The target is a PH domain-containing protein from Hyphomicrobiales, and the binder is a 92-residue minibinder.

Target sequence: MASIQEAPSKLVLKAGSTTLTFDKDSGKAILQQKMLLWNKKPVEFPLSEIDDIAVKSDVDGMSGAPIHHSVMHRRNGEITVLTTEEAKDAAETVKKLRGFVGLQS
Starting binder sequence: SYEALMREFLRTYRQADRLFDKIIDRLDEAGLSDKEIDEILADVFPPNFPDRNPVAEAQAGGPNISRAELERLIRILQGKLAELRRIERALQ

Backbone model:
Amino acid sequence: MASIQEAPSKLVLKAGSTTLTFDKDSGKAILQQKMLLWNKKPVEFPLSEIDDIAVKSDVDGMSGAPIHHSVMHRRNGEITVLTTEEAKDAAETVKKLRGFVGLQS
Amino acid sequence: SYEALMREFLRTYRQADRLFDKIIDRLDEAGLSDKEIDEILADVFPPNFPDRNPVAEAQAGGPNISRAELERLIRILQGKLAELRRIERALQ
Repeated sequence: MASIQEAPSKLVLKAGSTTLTFDKDSGKAILQQKMLLWNKKPVEFPLSEIDDIAVKSDVDGMSGAPIHHSVMHRRNGEITVLTTEEAKDAAETVKKLRGFVGLQS
Repeated sequence: SYEALMREFLRTYRQADRLFDKIIDRLDEAGLSDKEIDEILADVFPPNFPDRNPVAEAQAGGPNISRAELERLIRILQGKLAELRRIERALQ
């Protein structure tokens, strides 16, 4: 389950091994991911790089079940911040993240 | 066969990764700090793994990973999965 802690200038999303922080005072986002088999450095980037945040739906190749990703689209590529079998959880996460950074529906 | 071994690696990784995420969520919900979570999971984290993502290499279907390396990764994952299961039992 994902959790979002939101304040006027800061948002923290925690979803399993992923922590995403948006900080309007610094203008930065920080993505931290804990990994089982390799080291992944934290990624820091300007909030202004975020062009869109959306749900990307697919079919899990192992189970055949629907799977839904909350994805940030940047100029440099996309970042998946949440993956879930529950479409509503992916959509609610996207809605909160979009609202915080000022992306209009 | 090599394909069967690859499928076992990816399946084992997914099992371990799913439990890993579940445990972290439970620890966060219980109010533990990131430092406390890292301490509990210290034996699960990779101390000296490379920056390369072996799961992405395997999913690309290339012959970049030897059979011996796949067998090693499966053994490592099985050890991590066992540790995660012990932690899950302790959390109830």

Every structure and every effect on binding described here is a plausible estimate from a computer model; nothing was measured in the laboratory.

In round 1 the starting design is the template, meaning the best design so far. What happens with D17→Q/F20→Q/P46→S, two substitutions in helix 1 and one in the loop between helices 2 and 3?

Result: The variant ranks lower, so the template stays. In the template, binder F20 lies against target S17, K34 and L36, and P46 covers target M35 and L36. Q20 keeps only L36, S46 holds nothing steadily, and residue 17 grazes L36 either way. The likely cost is lost nonpolar surface, though the three changes cannot be separated.

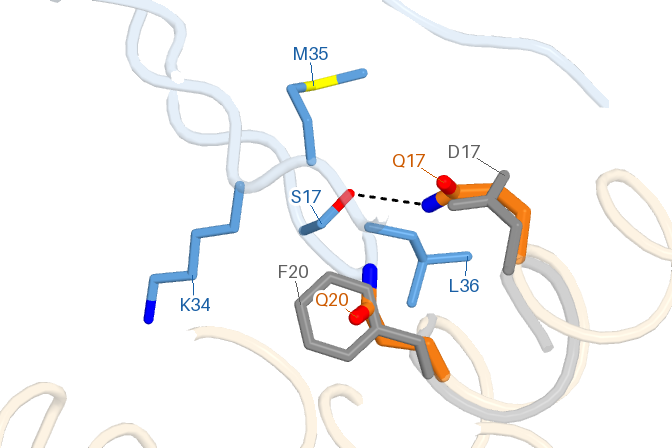
Close-up of F20→Q and D17→Q, with the old side chains gray, the new ones orange and target residues S17, K34, M35 and L36 blue. Only one of the repeated predictions is pictured each time, with dashes for its possible hydrogen bonds; the text follows the consensus of the predictions, so the two can differ.

What does R14→N/D17→Y/F20→I do, with all three substitutions in helix 1?

Result: Predicted affinity falls sharply, and the template is kept. Binder R14 had a salt bridge with target D60 and contact with M62; N14 has neither. I20 retains L36 but gives up S17 and K34. Y17, by contrast, gains contact with target S17 and L36 and hydrogen bonds to the backbone of K34 and L36. Those gains make the size of the drop hard to explain from contacts alone.

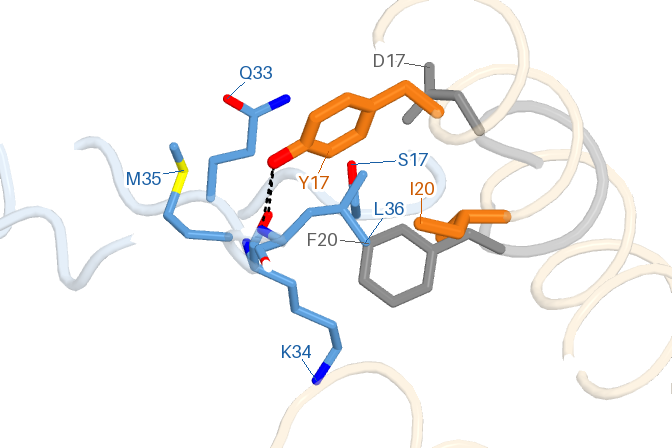
Close-up of D17→Y and F20→I, with target residues S17, Q33, K34, M35 and L36.

How does the template respond to R11→E/D21→F/P46→L, which alters two helix 1 positions and one loop position?

Result: The predicted effect is strongly negative, and the template does not change. The model finds no dependable placement for this variant, so its new contacts cannot be read. Before, R11 touched target M62, P46 covered M35 and L36, and D21 sat against G16 with hydrogen bonds to S17's side chain and backbone. Phenylalanine cannot make side-chain hydrogen bonds, which may be part of the problem.

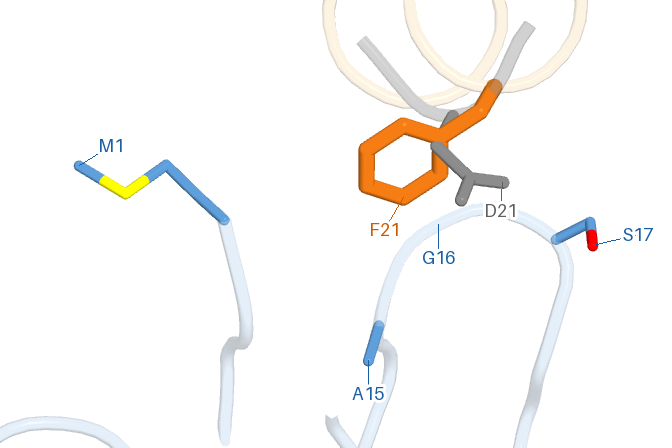
Close-up of D21→F, with target residues M1, A15, G16 and S17.

What follows from A16→P/L77→E, one substitution in helix 1 and the other in helix 4?

Result: This is expected to hurt badly, and the template carries on unchanged. A16 only brushes target L36, while L77 rests on target L37. With the variant's pose unreliable, what replaces those contacts is unknown. Two inferences are open: proline tends to disrupt a helix, and glutamate puts a charge beside a nonpolar leucine. The round cannot say which matters more.

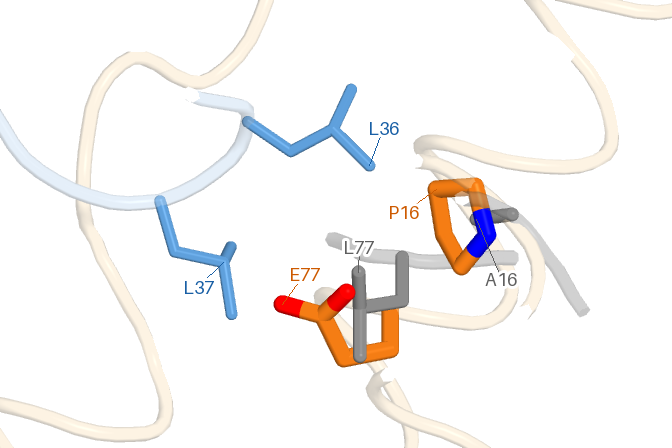
Close-up of L77→E and A16→P, the variant laid onto the earlier design's pose, with target residues L36 and L37.

Round 5 tests R14→G/I24→N/K80→M, at two helix 1 positions and one in helix 4. Where does it rank?

Result: It ranks much lower, and the template remains. Three template interactions are at stake: R14 with target D60 and M62, I24 against G16 and S17, and K80 with L36, including a hydrogen bond to that residue's backbone. The model offers no trustworthy pose to show what survives. Methionine cannot replace lysine's hydrogen bond, a plausible share of the loss, but the blame stays divided.

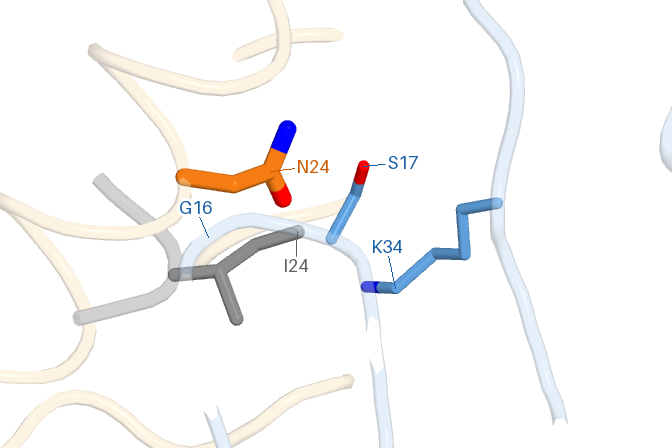
Close-up of I24→N, with target residues G16, S17 and K34.

What is the effect of R14→H/P46→V, one substitution in helix 1 and one in the loop?

Result: Predicted affinity hardly moves, so the template keeps its place. H14 loses the salt bridge with target D60 and only skims M62, and V46 no longer holds M35 or L36. Elsewhere in the binder, F20 picks up target M35 and I24 picks up K34. These new contacts may offset the old ones, which would suggest that the R14 salt bridge is not indispensable.

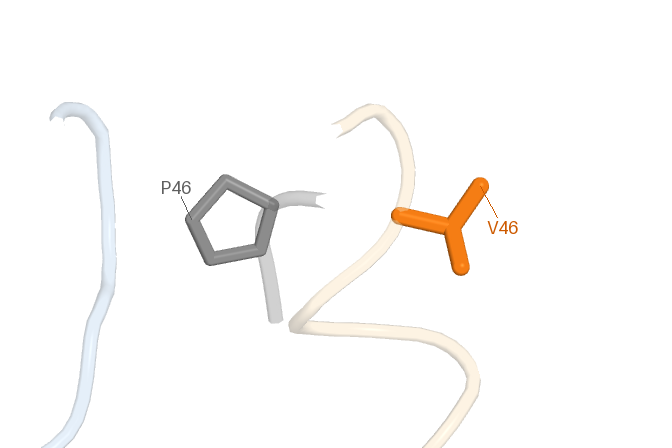
Close-up of P46→V, the old binder laid onto the new pose, with no target residue close enough to be drawn.

Round 7 makes D25→N/F45→E, in helix 1 and the loop. Does the ranking shift?

Result: There is no real change, and the template is retained. D25 hydrogen-bonds to the backbone of target M1 and G16 and touches M1; N25 keeps only the G16 bond. F45 rests on target K34, whereas E45 makes slight contact with K34 and M35. Binder F20 also gains M35. Asparagine is similar in size to aspartate and still polar, which may be why the G16 bond persists.

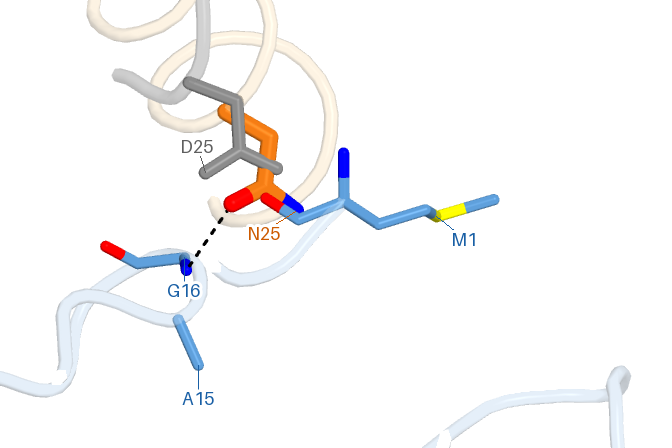
Close-up of D25→N, with target residues M1, A15 and G16.

What does F9→I/I24→D bring, with both substitutions in helix 1?

Result: The variant ranks far lower, and the template stands. I9 loses F9's hold on target L37, and D24 stays against G16 but leaves S17. Binder Y13 also lets go of target W38. F45, P50 and K80 gain contact with L36, W38 and L37 respectively, yet the prediction is still poor. A likely factor is the charge that replaces a nonpolar side chain at 24, though F9→I may contribute.

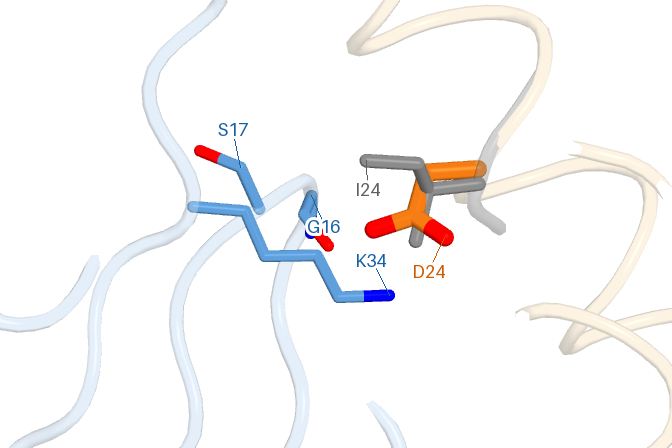
Close-up of I24→D, with target residues G16, S17 and K34.

How does D38→R/L73→V/I76→S fare, with one substitution in helix 2 and two in helix 4?

Result: It is expected to hurt severely, so the template is not replaced. D38 forms a salt bridge with target K34, while L73 and I76 both lie at the margin of L37. The variant's pose is too uncertain to list new contacts. Arginine would place positive charge near a positive lysine, and that repulsion is a reasonable suspect, though the helix 4 changes may also matter.

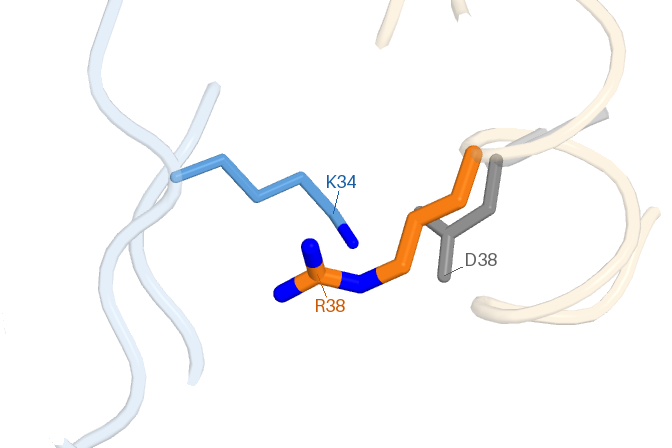
Close-up of D38→R, the variant laid onto the earlier design's pose, with target residue K34.

What happens with F49→S/V55→F/A56→P, one substitution in the loop and two in helix 3?

Result: Predicted affinity is essentially level, and the template continues. F49 covers target L37 and W38, and its backbone hydrogen-bonds to N39; S49 merely grazes N39. F55 loses V55's light touch on L37 and W38, and residue 56 has no steady contact before or after. Y13 leaves W38 and P54 leaves L37, while P46 gains W38. The contacts do not clearly explain why so much loss costs so little.

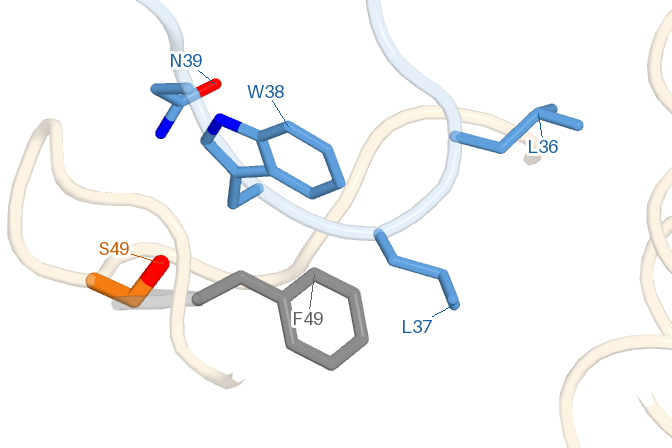
Close-up of F49→S, with target residues L36, L37, W38 and N39.

What does R14→K/D21→R do, when both substitutions fall in helix 1?

Result: The predicted effect is heavily negative, and the template holds. R14 bridges to target D60 and touches M62; D21 contacts G16 and hydrogen-bonds to S17. No believable pose emerges for the variant. Lysine keeps the positive charge at 14, while arginine at 21 is much larger and of opposite charge, so D21→R is the stronger suspect, though unproven.

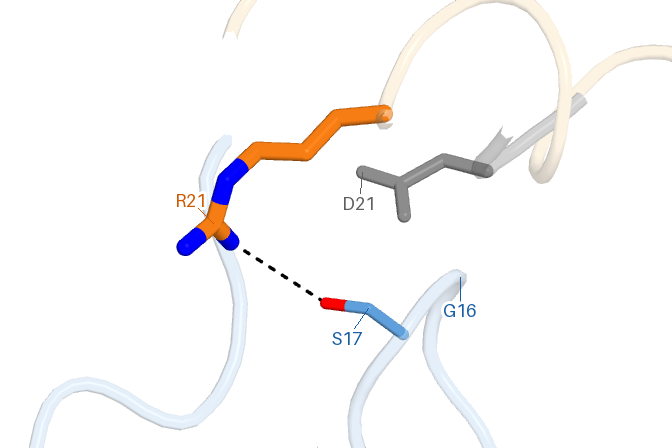
Close-up of D21→R, with target residues G16 and S17.

Round 12 combines D51→L in the loop with P54→I at helix 3. How does it rank?

Result: It ranks far below the template, which is kept. D51 has only slight contact with target W38, N39 and K41, but P54 sits firmly against L37 and W38. Because the model cannot place the variant with confidence, the new contacts are unknown. Isoleucine is nonpolar like proline, so greasiness alone does not account for the fall; lost proline rigidity is one possibility.

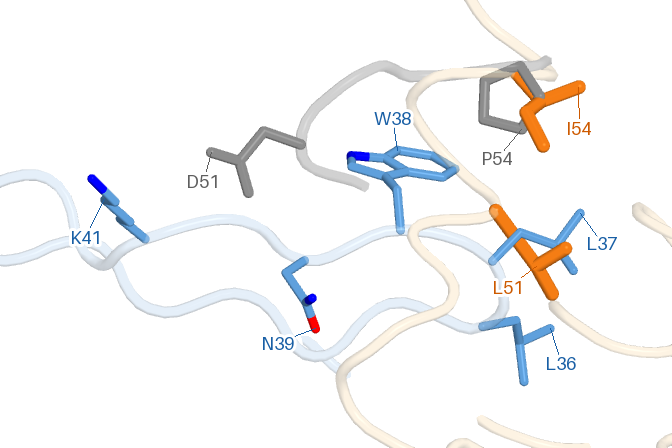
Close-up of D51→L and P54→I, the variant laid onto the earlier design's pose, with target residues L36, L37, W38, N39 and K41.

What comes of F45→Y/L77→Q, one substitution in the loop and one in helix 4?

Result: Predicted affinity falls, and the template survives. Y45 trades F45's contact with target K34 for a light touch on K34 and M35. Q77 still rests on L37, as L77 did, but binder Y13 loses L36. Glutamine is a poorer match than leucine for a nonpolar neighbor, which may explain part of the drop.

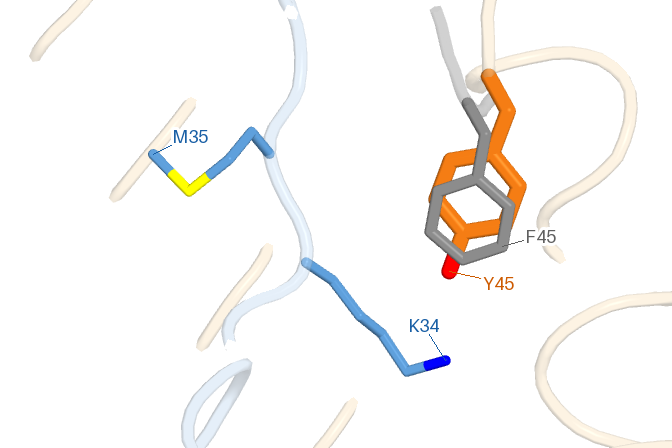
Close-up of F45→Y, with target residues K34 and M35.

Where does F9→H/F20→Y/D34→S lead, with two substitutions in helix 1 and one in helix 2?

Result: The variant ranks much lower, leaving the template as it is. F9 meets target L37, F20 meets S17, K34 and L36, and D34 makes a salt bridge with K14. The new arrangement cannot be read, as the predicted pose is unreliable. Serine has no charge to pair with K14, a certain loss at that position, but the round does not show how much it counts.

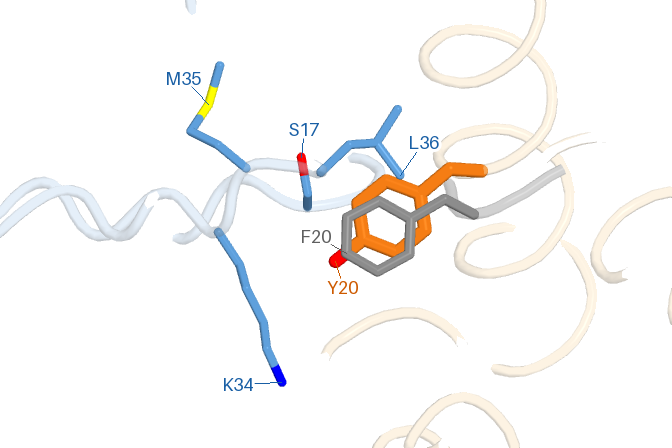
Close-up of F20→Y, with target residues S17, K34, M35 and L36.

What does R14→L/F45→Q/F49→K do, at one helix 1 position and two loop positions?

Result: Predicted affinity rises, and this variant becomes the new template. L14 gives up the salt bridge with target D60 but keeps M62. Q45 lightly touches K34, M35 and L36, and K49 only grazes N39, losing F49's contacts with L37 and W38. Meanwhile R18 gains M62, F20 gains M35 and I24 gains K34. Leucine plausibly suits nonpolar M62, but the loop losses leave the gain only partly explained.

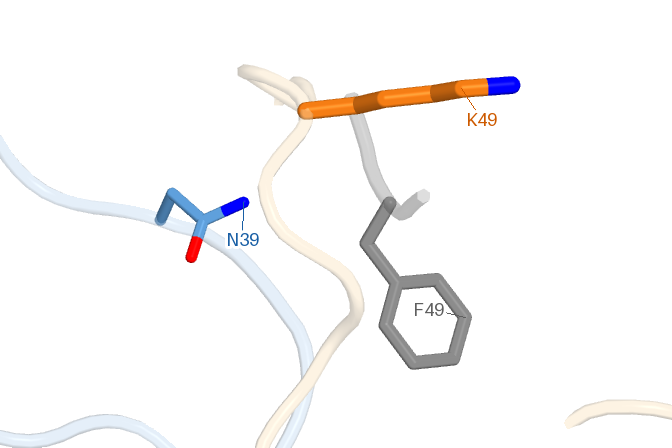
Close-up of F49→K, the old binder laid onto the new pose, with target residue N39.

From this new template, what happens with F20→Q/I23→V, both in helix 1?

Result: The variant ranks higher again and takes over as the template. Q20 gives up target S17 and M35 but keeps L36 and hydrogen-bonds to the backbone of K34. Residue 23 has no steady contact before or after. Q45 now bonds to M35's backbone, and K49 reaches L37 and W38, while I24 loses K34 and P46 loses M35 and L36. Polar side chains able to bond with backbone probably help here.

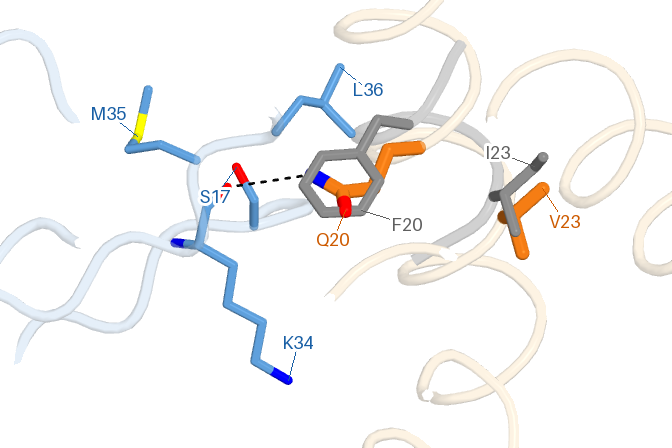
Close-up of F20→Q and I23→V, with target residues S17, K34, M35 and L36.

That last variant is the best design overall, and it is predicted to bind far better than the starting one. It carries R14→L, F20→Q, I23→V, F45→Q and F49→K.

Final binder sequence: SYEALMREFLRTYLQADRLQDKVIDRLDEAGLSDKEIDEILADVQPPNKPDRNPVAEAQAGGPNISRAELERLIRILQGKLAELRRIERALQ

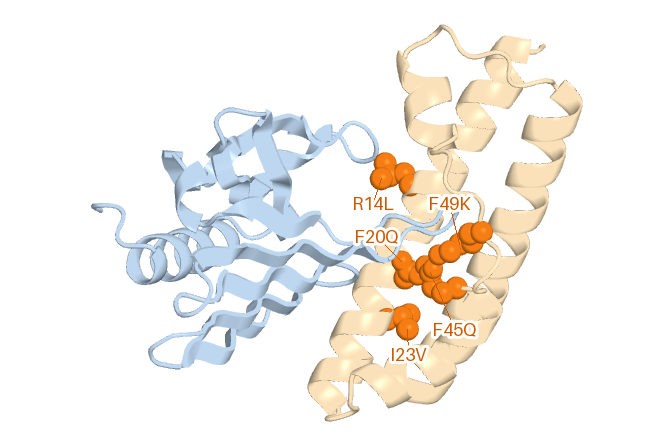
The whole final complex, with the target pale blue, the binder pale orange and the side chains that differ from the start shown as orange spheres.

What, then, does this target want from a binder? Around target L36, L37 and W38, the predictions favor nonpolar or aromatic side chains, supplied by binder F9, Y13, P54, L73 and L77. Every round that altered one of these did worse, though always alongside other changes. Near target G16 and S17, they favor a small acid at 21 and a nonpolar residue at 24; bulky or positive replacements at 21 and polar or charged ones at 24 appear only in rounds that fell badly. Acids at 34 and 38 suit target K14 and K34, and reversing the charge at 38 looks risky.

Position 14 need not be charged: leucine fits beside M62, and in the final model R18 makes the salt bridge with D60. Along target K34 to N39, glutamine at 20 and 45 and lysine at 49 can hydrogen-bond to backbone. Context matters, however, since F20→Q also appears in a round that ranked lower. Position 25 seems to tolerate asparagine, and position 46 valine. Because substitutions were always tested together, each of these lessons is a lead to test singly, not a settled rule.